# A helical minibinder against a Bacteroidota tautomerase

The target, a tautomerase from Bacteroidota or possibly one domain of it: MPYIQLEVRNHYPIETKKALAKAIGKAYAEIMEADIRRITVTIRELGDGSIWRCSEDEPWPAAIMMCDIRSGRPESMREELSKALVLLCNTHLELAVNELNIEFTQHSGDEMYHQWLGRLSDDWKPGGN

The starting binder, 91 residues long: MSKEERKALAKINAEKTVEMTYFYGDAELMLKVVKTVAKILFNDKEPELKLLFMKEYLKKKFGVDVDVKGSAEEFLEEVKKVLEKVEELRN

The site is mostly helical. One stretch of the target supplies A23, K26, A27, E30 and I31, while another runs from E79 to H92 and continues into a loop bearing V97. Nonpolar side chains such as L87 and L88 offer a packing surface, bordered by charged residues.

The binder's first helix lays T17, M20 and T21 against target L87, and Y24 against K83. Its second helix presents the nonpolar L29, V33, V37, I40 and L41, while its K32 and K39 form salt bridges with target E80 and E30. All structures and outcomes here are computed, and none comes from an assay.

Each mutant is built from the current lead and compared with it. Edited positions always belong to the binder.

## The second helix and its partners

The first mutant changes I to R at position 12, L to A at position 29 and E to G at position 74. The modelled interaction gets stronger, and all three edits enter the current lead. The contacts do not explain the gain: alanine gives up the packing of binder L29 on target E80 and K83, and positions 12 and 74 make no steady contact before or after. No single edit can take the credit.

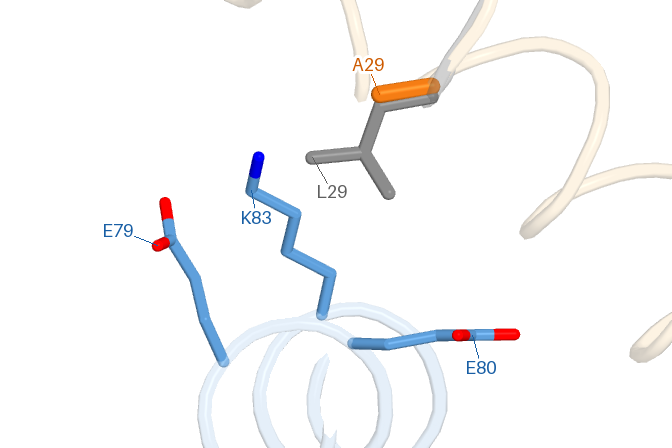
L to A at position 29 beside target E79, E80 and K83, with the old side chain gray, the new one orange and target residues blue. In every panel, a dashed line is a polar contact in that particular model; the text follows the consensus of the predictions, so the two can differ.

Next come V to A at position 33, T to N at position 36 and K to R at position 39. The predicted effect is strongly negative, and the binder has no reliable placement. In the current lead, V33 rests on target K83 and A84, T36 on I31, and K39 pairs with E30. Arginine keeps the charge, so lost nonpolar surface at 33 and 36 is a plausible cause, though an untested one.

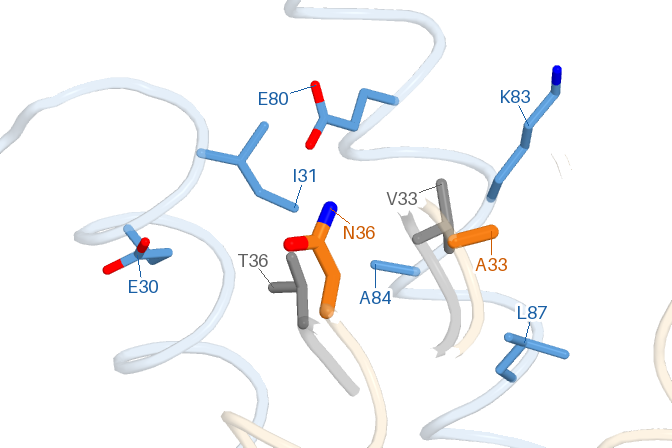
V to A at position 33 and T to N at position 36, overlaid on the earlier pose near target I31, K83 and A84.

Changing M to L at position 20, K to A at position 32 and L to H at position 41 is predicted to be very harmful, leaving the binding geometry uncertain. Binder M20 normally reaches target L87, N90, A96 and V97, and branched leucine may fit there differently. Alanine cannot keep the salt bridge to target E80, and histidine brings polarity to a position that lay against L88 and T91.

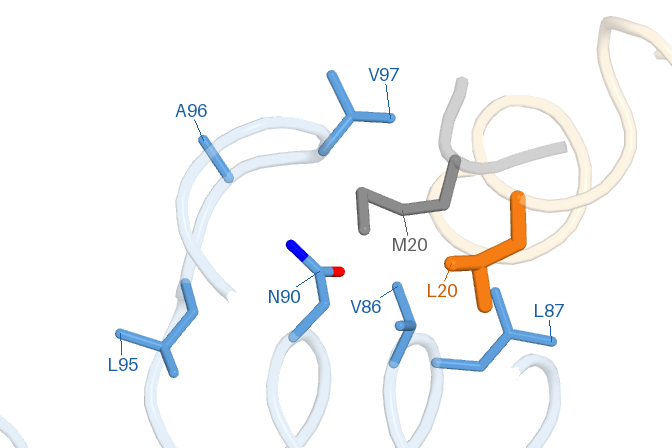
M to L at position 20, overlaid on the earlier pose among target L87, N90, A96 and V97.

## The margins of the site

With the single edit N to S at position 43, the modelled interface deteriorates sharply and no dependable pose remains. This loop residue has no steady target contact in the current lead. An effect on the loop's shape is conceivable, but the contacts offer no explanation.

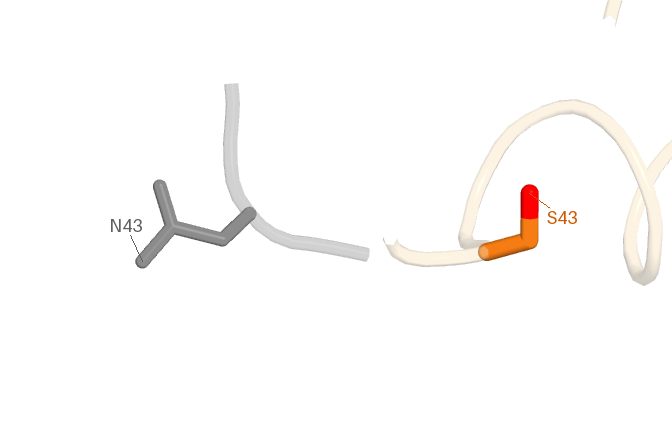
N to S at position 43, overlaid on the earlier pose, with no target residue near enough to draw.

The same substitution in the first helix, N to S at position 13, is also predicted to be very harmful. Binder N13 only grazes target T91, yet the mutant cannot be placed with confidence. So small a contact hardly accounts for the result, which may mean that the current lead's predicted pose is easily upset.

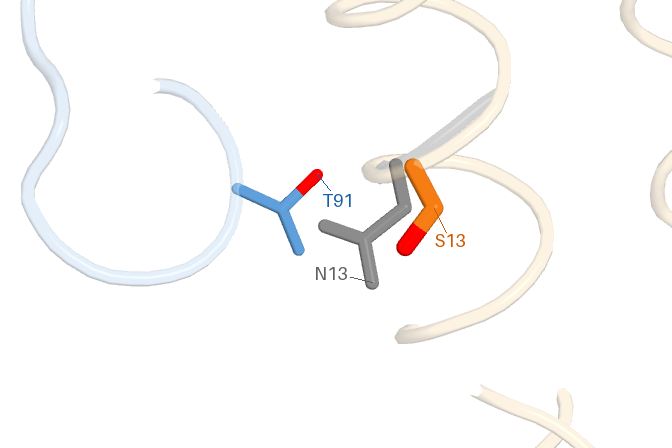
N to S at position 13, overlaid on the earlier pose beside target T91.

## Around target L87 and L88

A mutant combines E to Q at position 5, M to Y at position 20 and V to L at position 37. The modelled interaction gets much weaker, with no well-defined complex. Position 5 has no steady contact, but binder M20 and V37 both pack on target L87, with V37 also covering A84 and L88. A rigid ring and a longer aliphatic chain could crowd this shared surface.

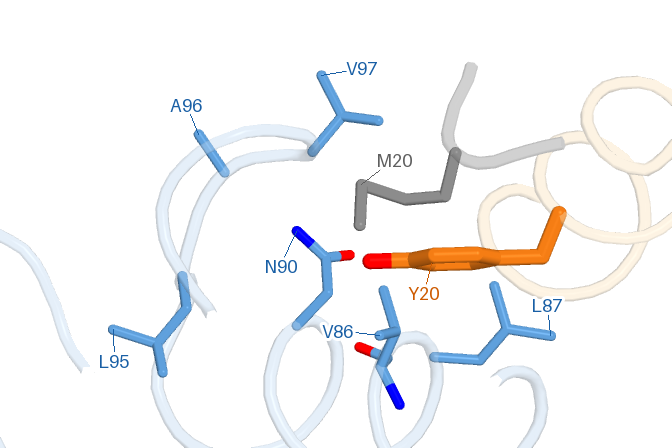
M to Y at position 20, overlaid on the earlier pose near target V86, L87 and V97.

For K to E at position 7, A to L at position 29 and L to M at position 41, the predicted effect is strongly negative. The mutant's placement is unreliable, so new contacts cannot be read. Of the three original residues, only binder L41 holds steadily to the target, at L88 and T91, although that does not isolate it as the cause.

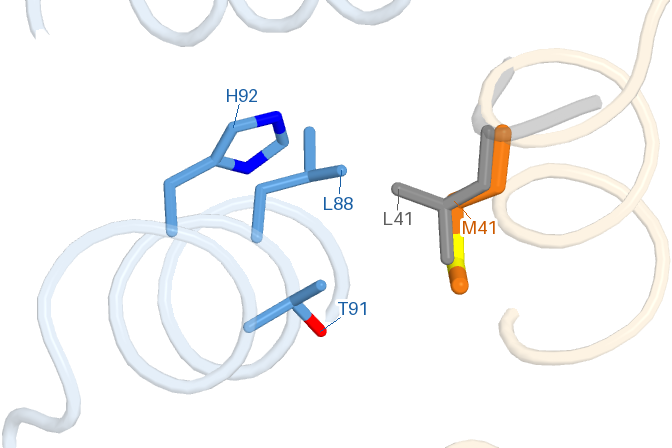
L to M at position 41, with target L88, T91 and H92.

The next edits are M to I at position 20, V to K at position 33 and I to D at position 40. The modelled interface deteriorates severely and loses its defined pose. Binder V33 packs on target K83 and A84, and I40 on A23, K26, A27 and L88. Burying charges there would probably cost water contacts that these largely nonpolar partners cannot replace. Isoleucine also shortens the reach of position 20.

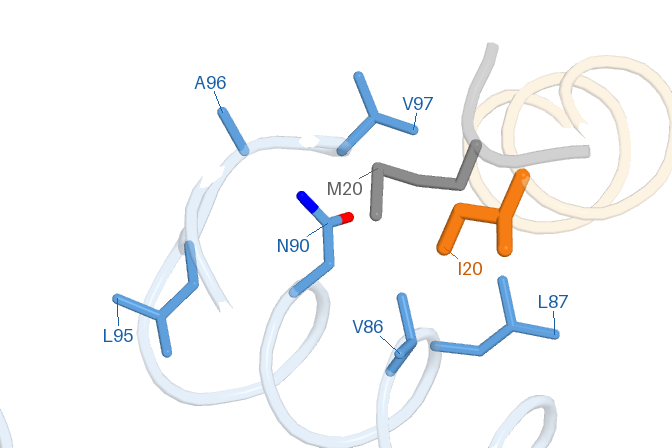
M to I at position 20, overlaid on the earlier pose near target L87, A96 and V97.

Together, T to F at position 17, K to Y at position 32 and L to H at position 41 are predicted to be very harmful, and no trustworthy pose emerges. Phenylalanine needs much more room than threonine against target L87, tyrosine lacks the charge that pairs with E80, and histidine is a more polar neighbor for L88. Any of these could contribute.

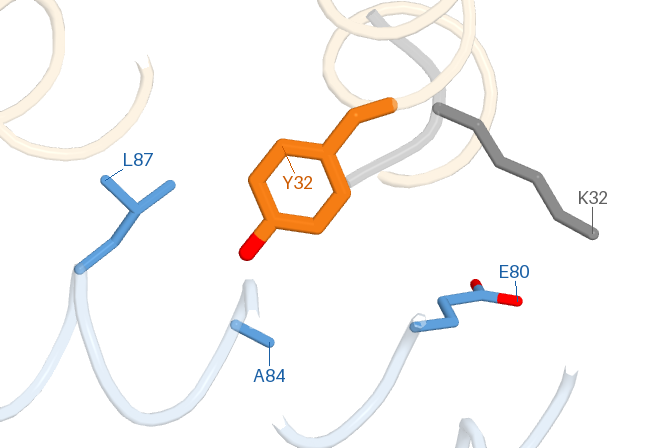
K to Y at position 32, overlaid on the earlier pose with target E80, A84 and L87.

Another mutant changes M to V at position 20, V to L at position 33 and V to L at position 37. The modelled interaction becomes far weaker and the placement uncertain. All three stay nonpolar, but bulk is removed near target V97 and added over A84. This suggests that the surface needs a matching shape as well as hydrophobicity.

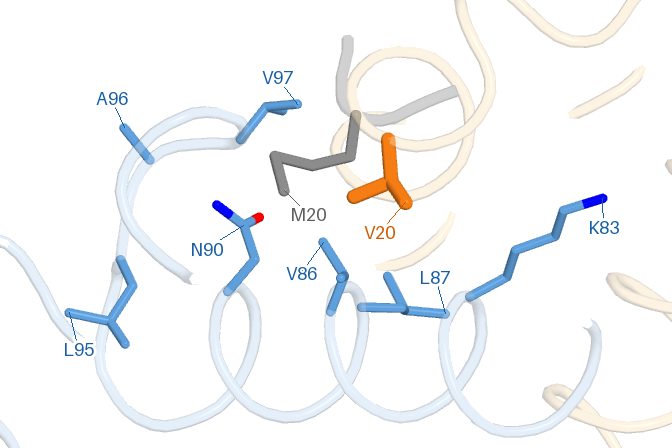
M to V at position 20, with target V86, L87, N90 and V97.

On its own, L to M at position 41 has a strongly negative predicted effect, again without a secure pose. Leucine's compact, branched end may suit target L88 and T91 better than a flexible, unbranched chain. This edit could therefore suffice to explain the earlier triple mutant that contained it.

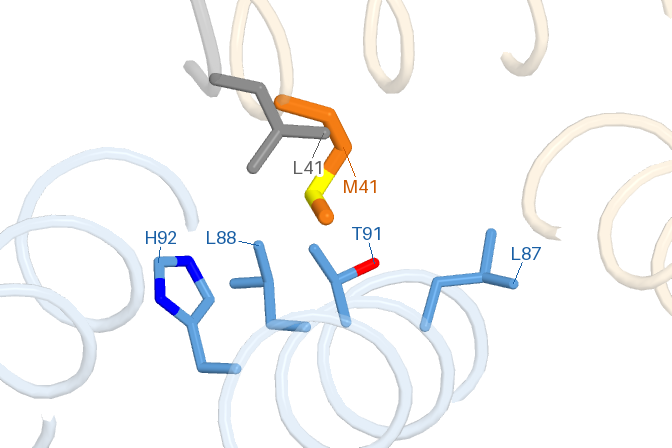
L to M at position 41, beside target L87, L88, T91 and H92.

## The second helix and the loop beyond it

With V to W at position 34, T to E at position 36 and V to A at position 37, the modelled interface deteriorates greatly and the binder's location becomes doubtful. Tryptophan is a large addition where valine merely brushes target L87. Glutamate replaces a contact on target I31 with a negative charge near E30, and alanine probably covers less of A84, L87 and L88. Their separate effects are unknown.

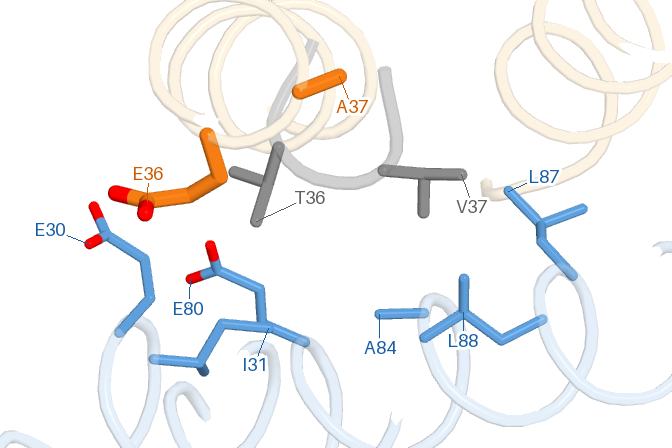
V to A at position 37 and T to E at position 36, overlaid on the earlier pose near target E30, I31, A84, L87 and L88.

A charge reversal, K to E at position 45, is predicted to be very harmful and leaves no convincing pose. Binder K45 lies in a loop without steady target contact, so no lost interaction explains this.

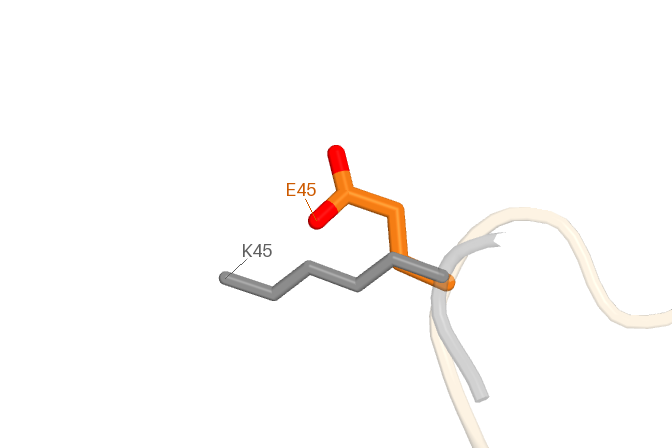
K to E at position 45, overlaid on the earlier pose, with no target residue within drawing range.

The edits K to M at position 32, V to A at position 34 and I to F at position 40 make the modelled interaction much weaker, with the pose unresolved. Methionine cannot form the salt bridge to target E80, and alanine shrinks a marginal contact with L87. Phenylalanine may be too bulky for the space isoleucine fills beside target A23 and A27.

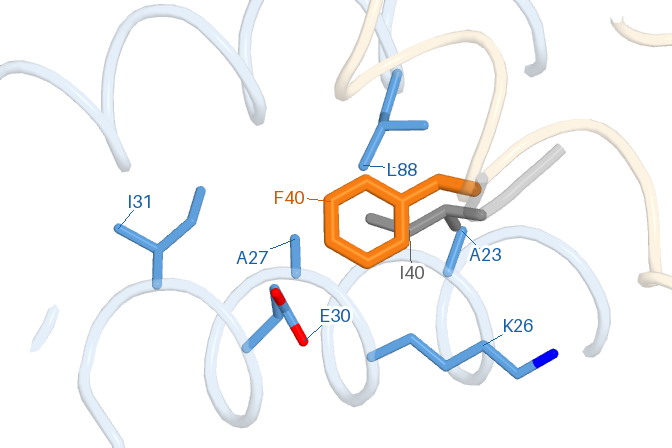
I to F at position 40, overlaid on the earlier pose among target A23, K26, A27 and L88.

For V to D at position 34, I to L at position 40 and L to V at position 41, the predicted effect is again strongly negative and the placement unclear. Aspartate introduces a charge near target L87, while the other edits reshape both neighboring side chains that pack on target L88. Either disturbance might matter.

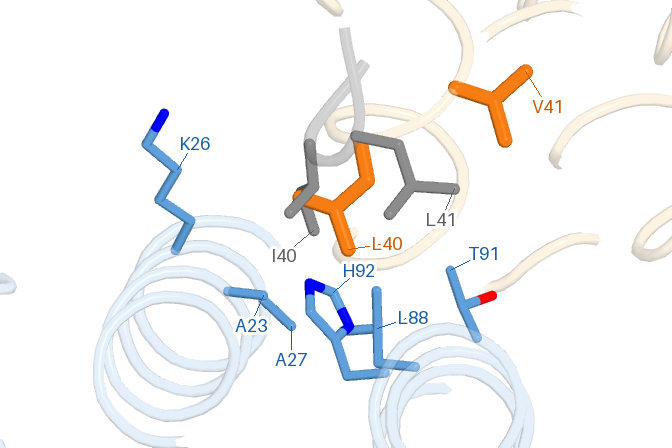
I to L at position 40 and L to V at position 41, overlaid on the earlier pose near target A23, A27, L88 and T91.

## Target T91 and the binder's first and third helices

A mutant pairs N to S at position 13 with K to H at position 50 and K to E at position 61. The modelled interaction gets much stronger, and this becomes the current lead. Binder S13 now packs on target T91, as do L9 and R12, and R12 also makes a hydrogen bond to its backbone. Meanwhile, binder T17 leaves target L87, and M20 leaves N90 and A96.

The first helix thus appears to settle differently. Positions 50 and 61, in the third helix, have no steady target contact before or after, so any influence is presumably indirect. Because serine alone was strongly unfavorable, the gain belongs to the combination.

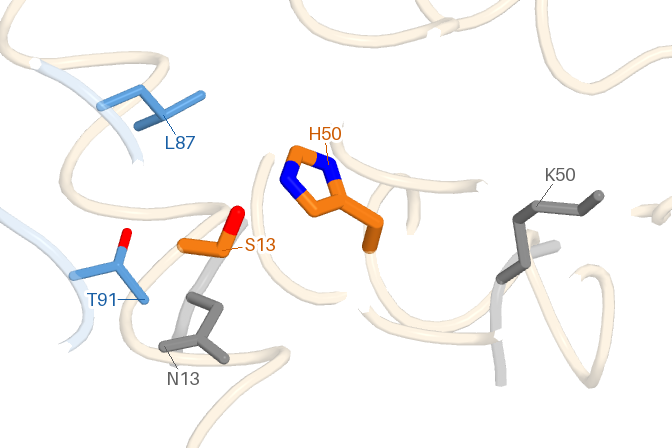
N to S at position 13 and K to H at position 50, with target L87 and T91.

## The two ends of the second helix

Restoring leucine, A to L at position 29, is predicted to be helpful, and the edit joins the current lead. Alanine here touches only target K83, whereas leucine reaches E79, E80 and K83, probably using the hydrocarbon portions of their side chains. The gain comes despite binder R12 losing its packing on target T91, and V33 on L87. It suggests that the first mutant improved through its other edits, or that this position's preference depends on context.

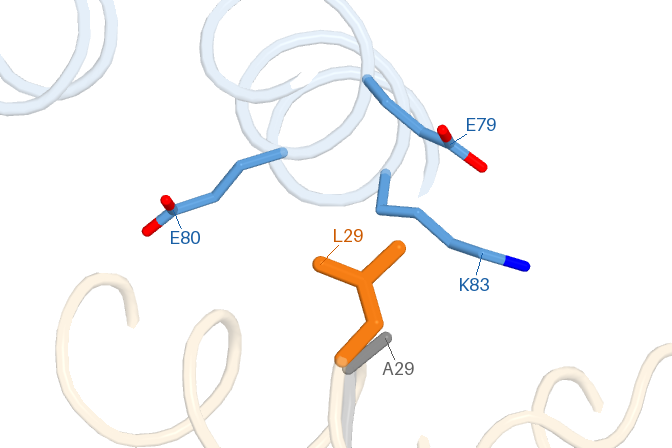
A to L at position 29, beside target E79, E80 and K83.

Changing E to A at position 19, L to A at position 29 and L to F at position 41 is predicted to be harmful, so the current lead stays. Binder A19 scarcely reaches target V97, on which glutamate packed, and A29 retains only K83. Phenylalanine adds target T91 and H92 to its contact with L88. Binder V33 regains target L87, but V37 loses A84. Undoing the helpful leucine at 29 probably contributes, and the effect of F41 alone is unknown.

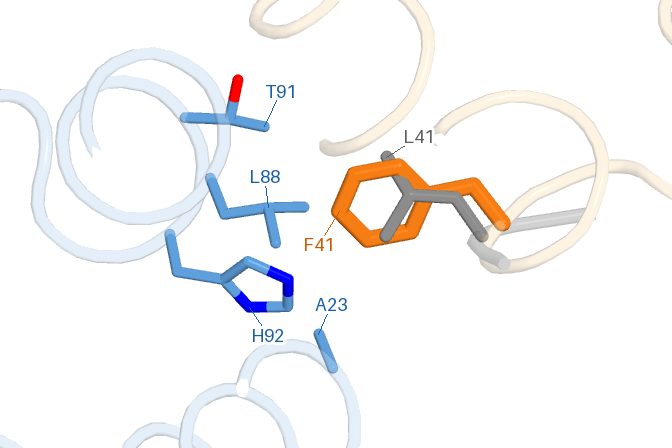
L to F at position 41, with target A23, L88, T91 and H92.

## The interface as a whole

The best design is the mutant with L29 restored: MSKEERKALAKRSAEKTVEMTYFYGDAELMLKVVKTVAKILFNDKEPELHLLFMKEYLKKEFGVDVDVKGSAEGFLEEVKKVLEKVEELRN

It differs from the start by R12, S13, H50, E61 and G74. Its predicted interaction is much stronger, and its interface is modelled with confidence.

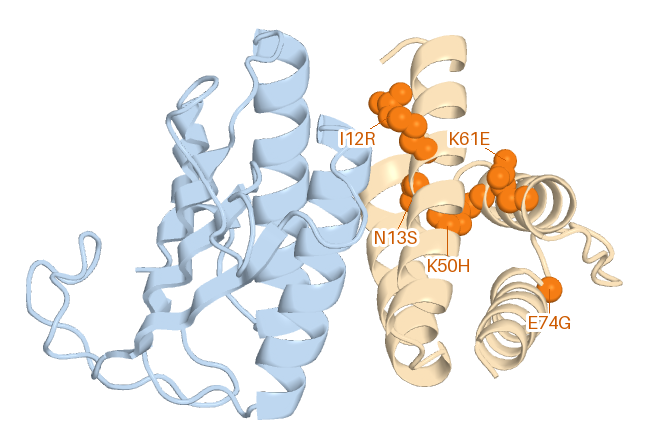
The final complex, with the target pale blue, the binder pale orange and side chains that differ from the start as orange spheres.

The predictions favor a closely fitted nonpolar face on the binder's second helix. That means leucine at 29 against target E79, E80 and K83, compact valines at 33 and 37 over A84, isoleucine at 40 against A23, K26 and A27, and leucine at 41 on L88. At the edge, binder T36 meets target E30 and I31, and K39 supplies a positive partner for E30.

On the first helix, they favor keeping flexible M20 against target V86, L87 and V97, with E19 and F23 also meeting V97. Binder L9 and the small S13 pack on target T91, while the long, positive R12 and K16 donate hydrogen bonds to the backbone at T91 and L95. Support for S13 comes only in the company of H50 and E61.

The predictions argue against methionine at 41 and, more tentatively, against charges or changes in bulk within the nonpolar face, which were mostly tested in combination. Even residues without target contacts, such as binder N43 and K45, call for caution, because editing them was enough to unsettle an earlier lead's modelled complex.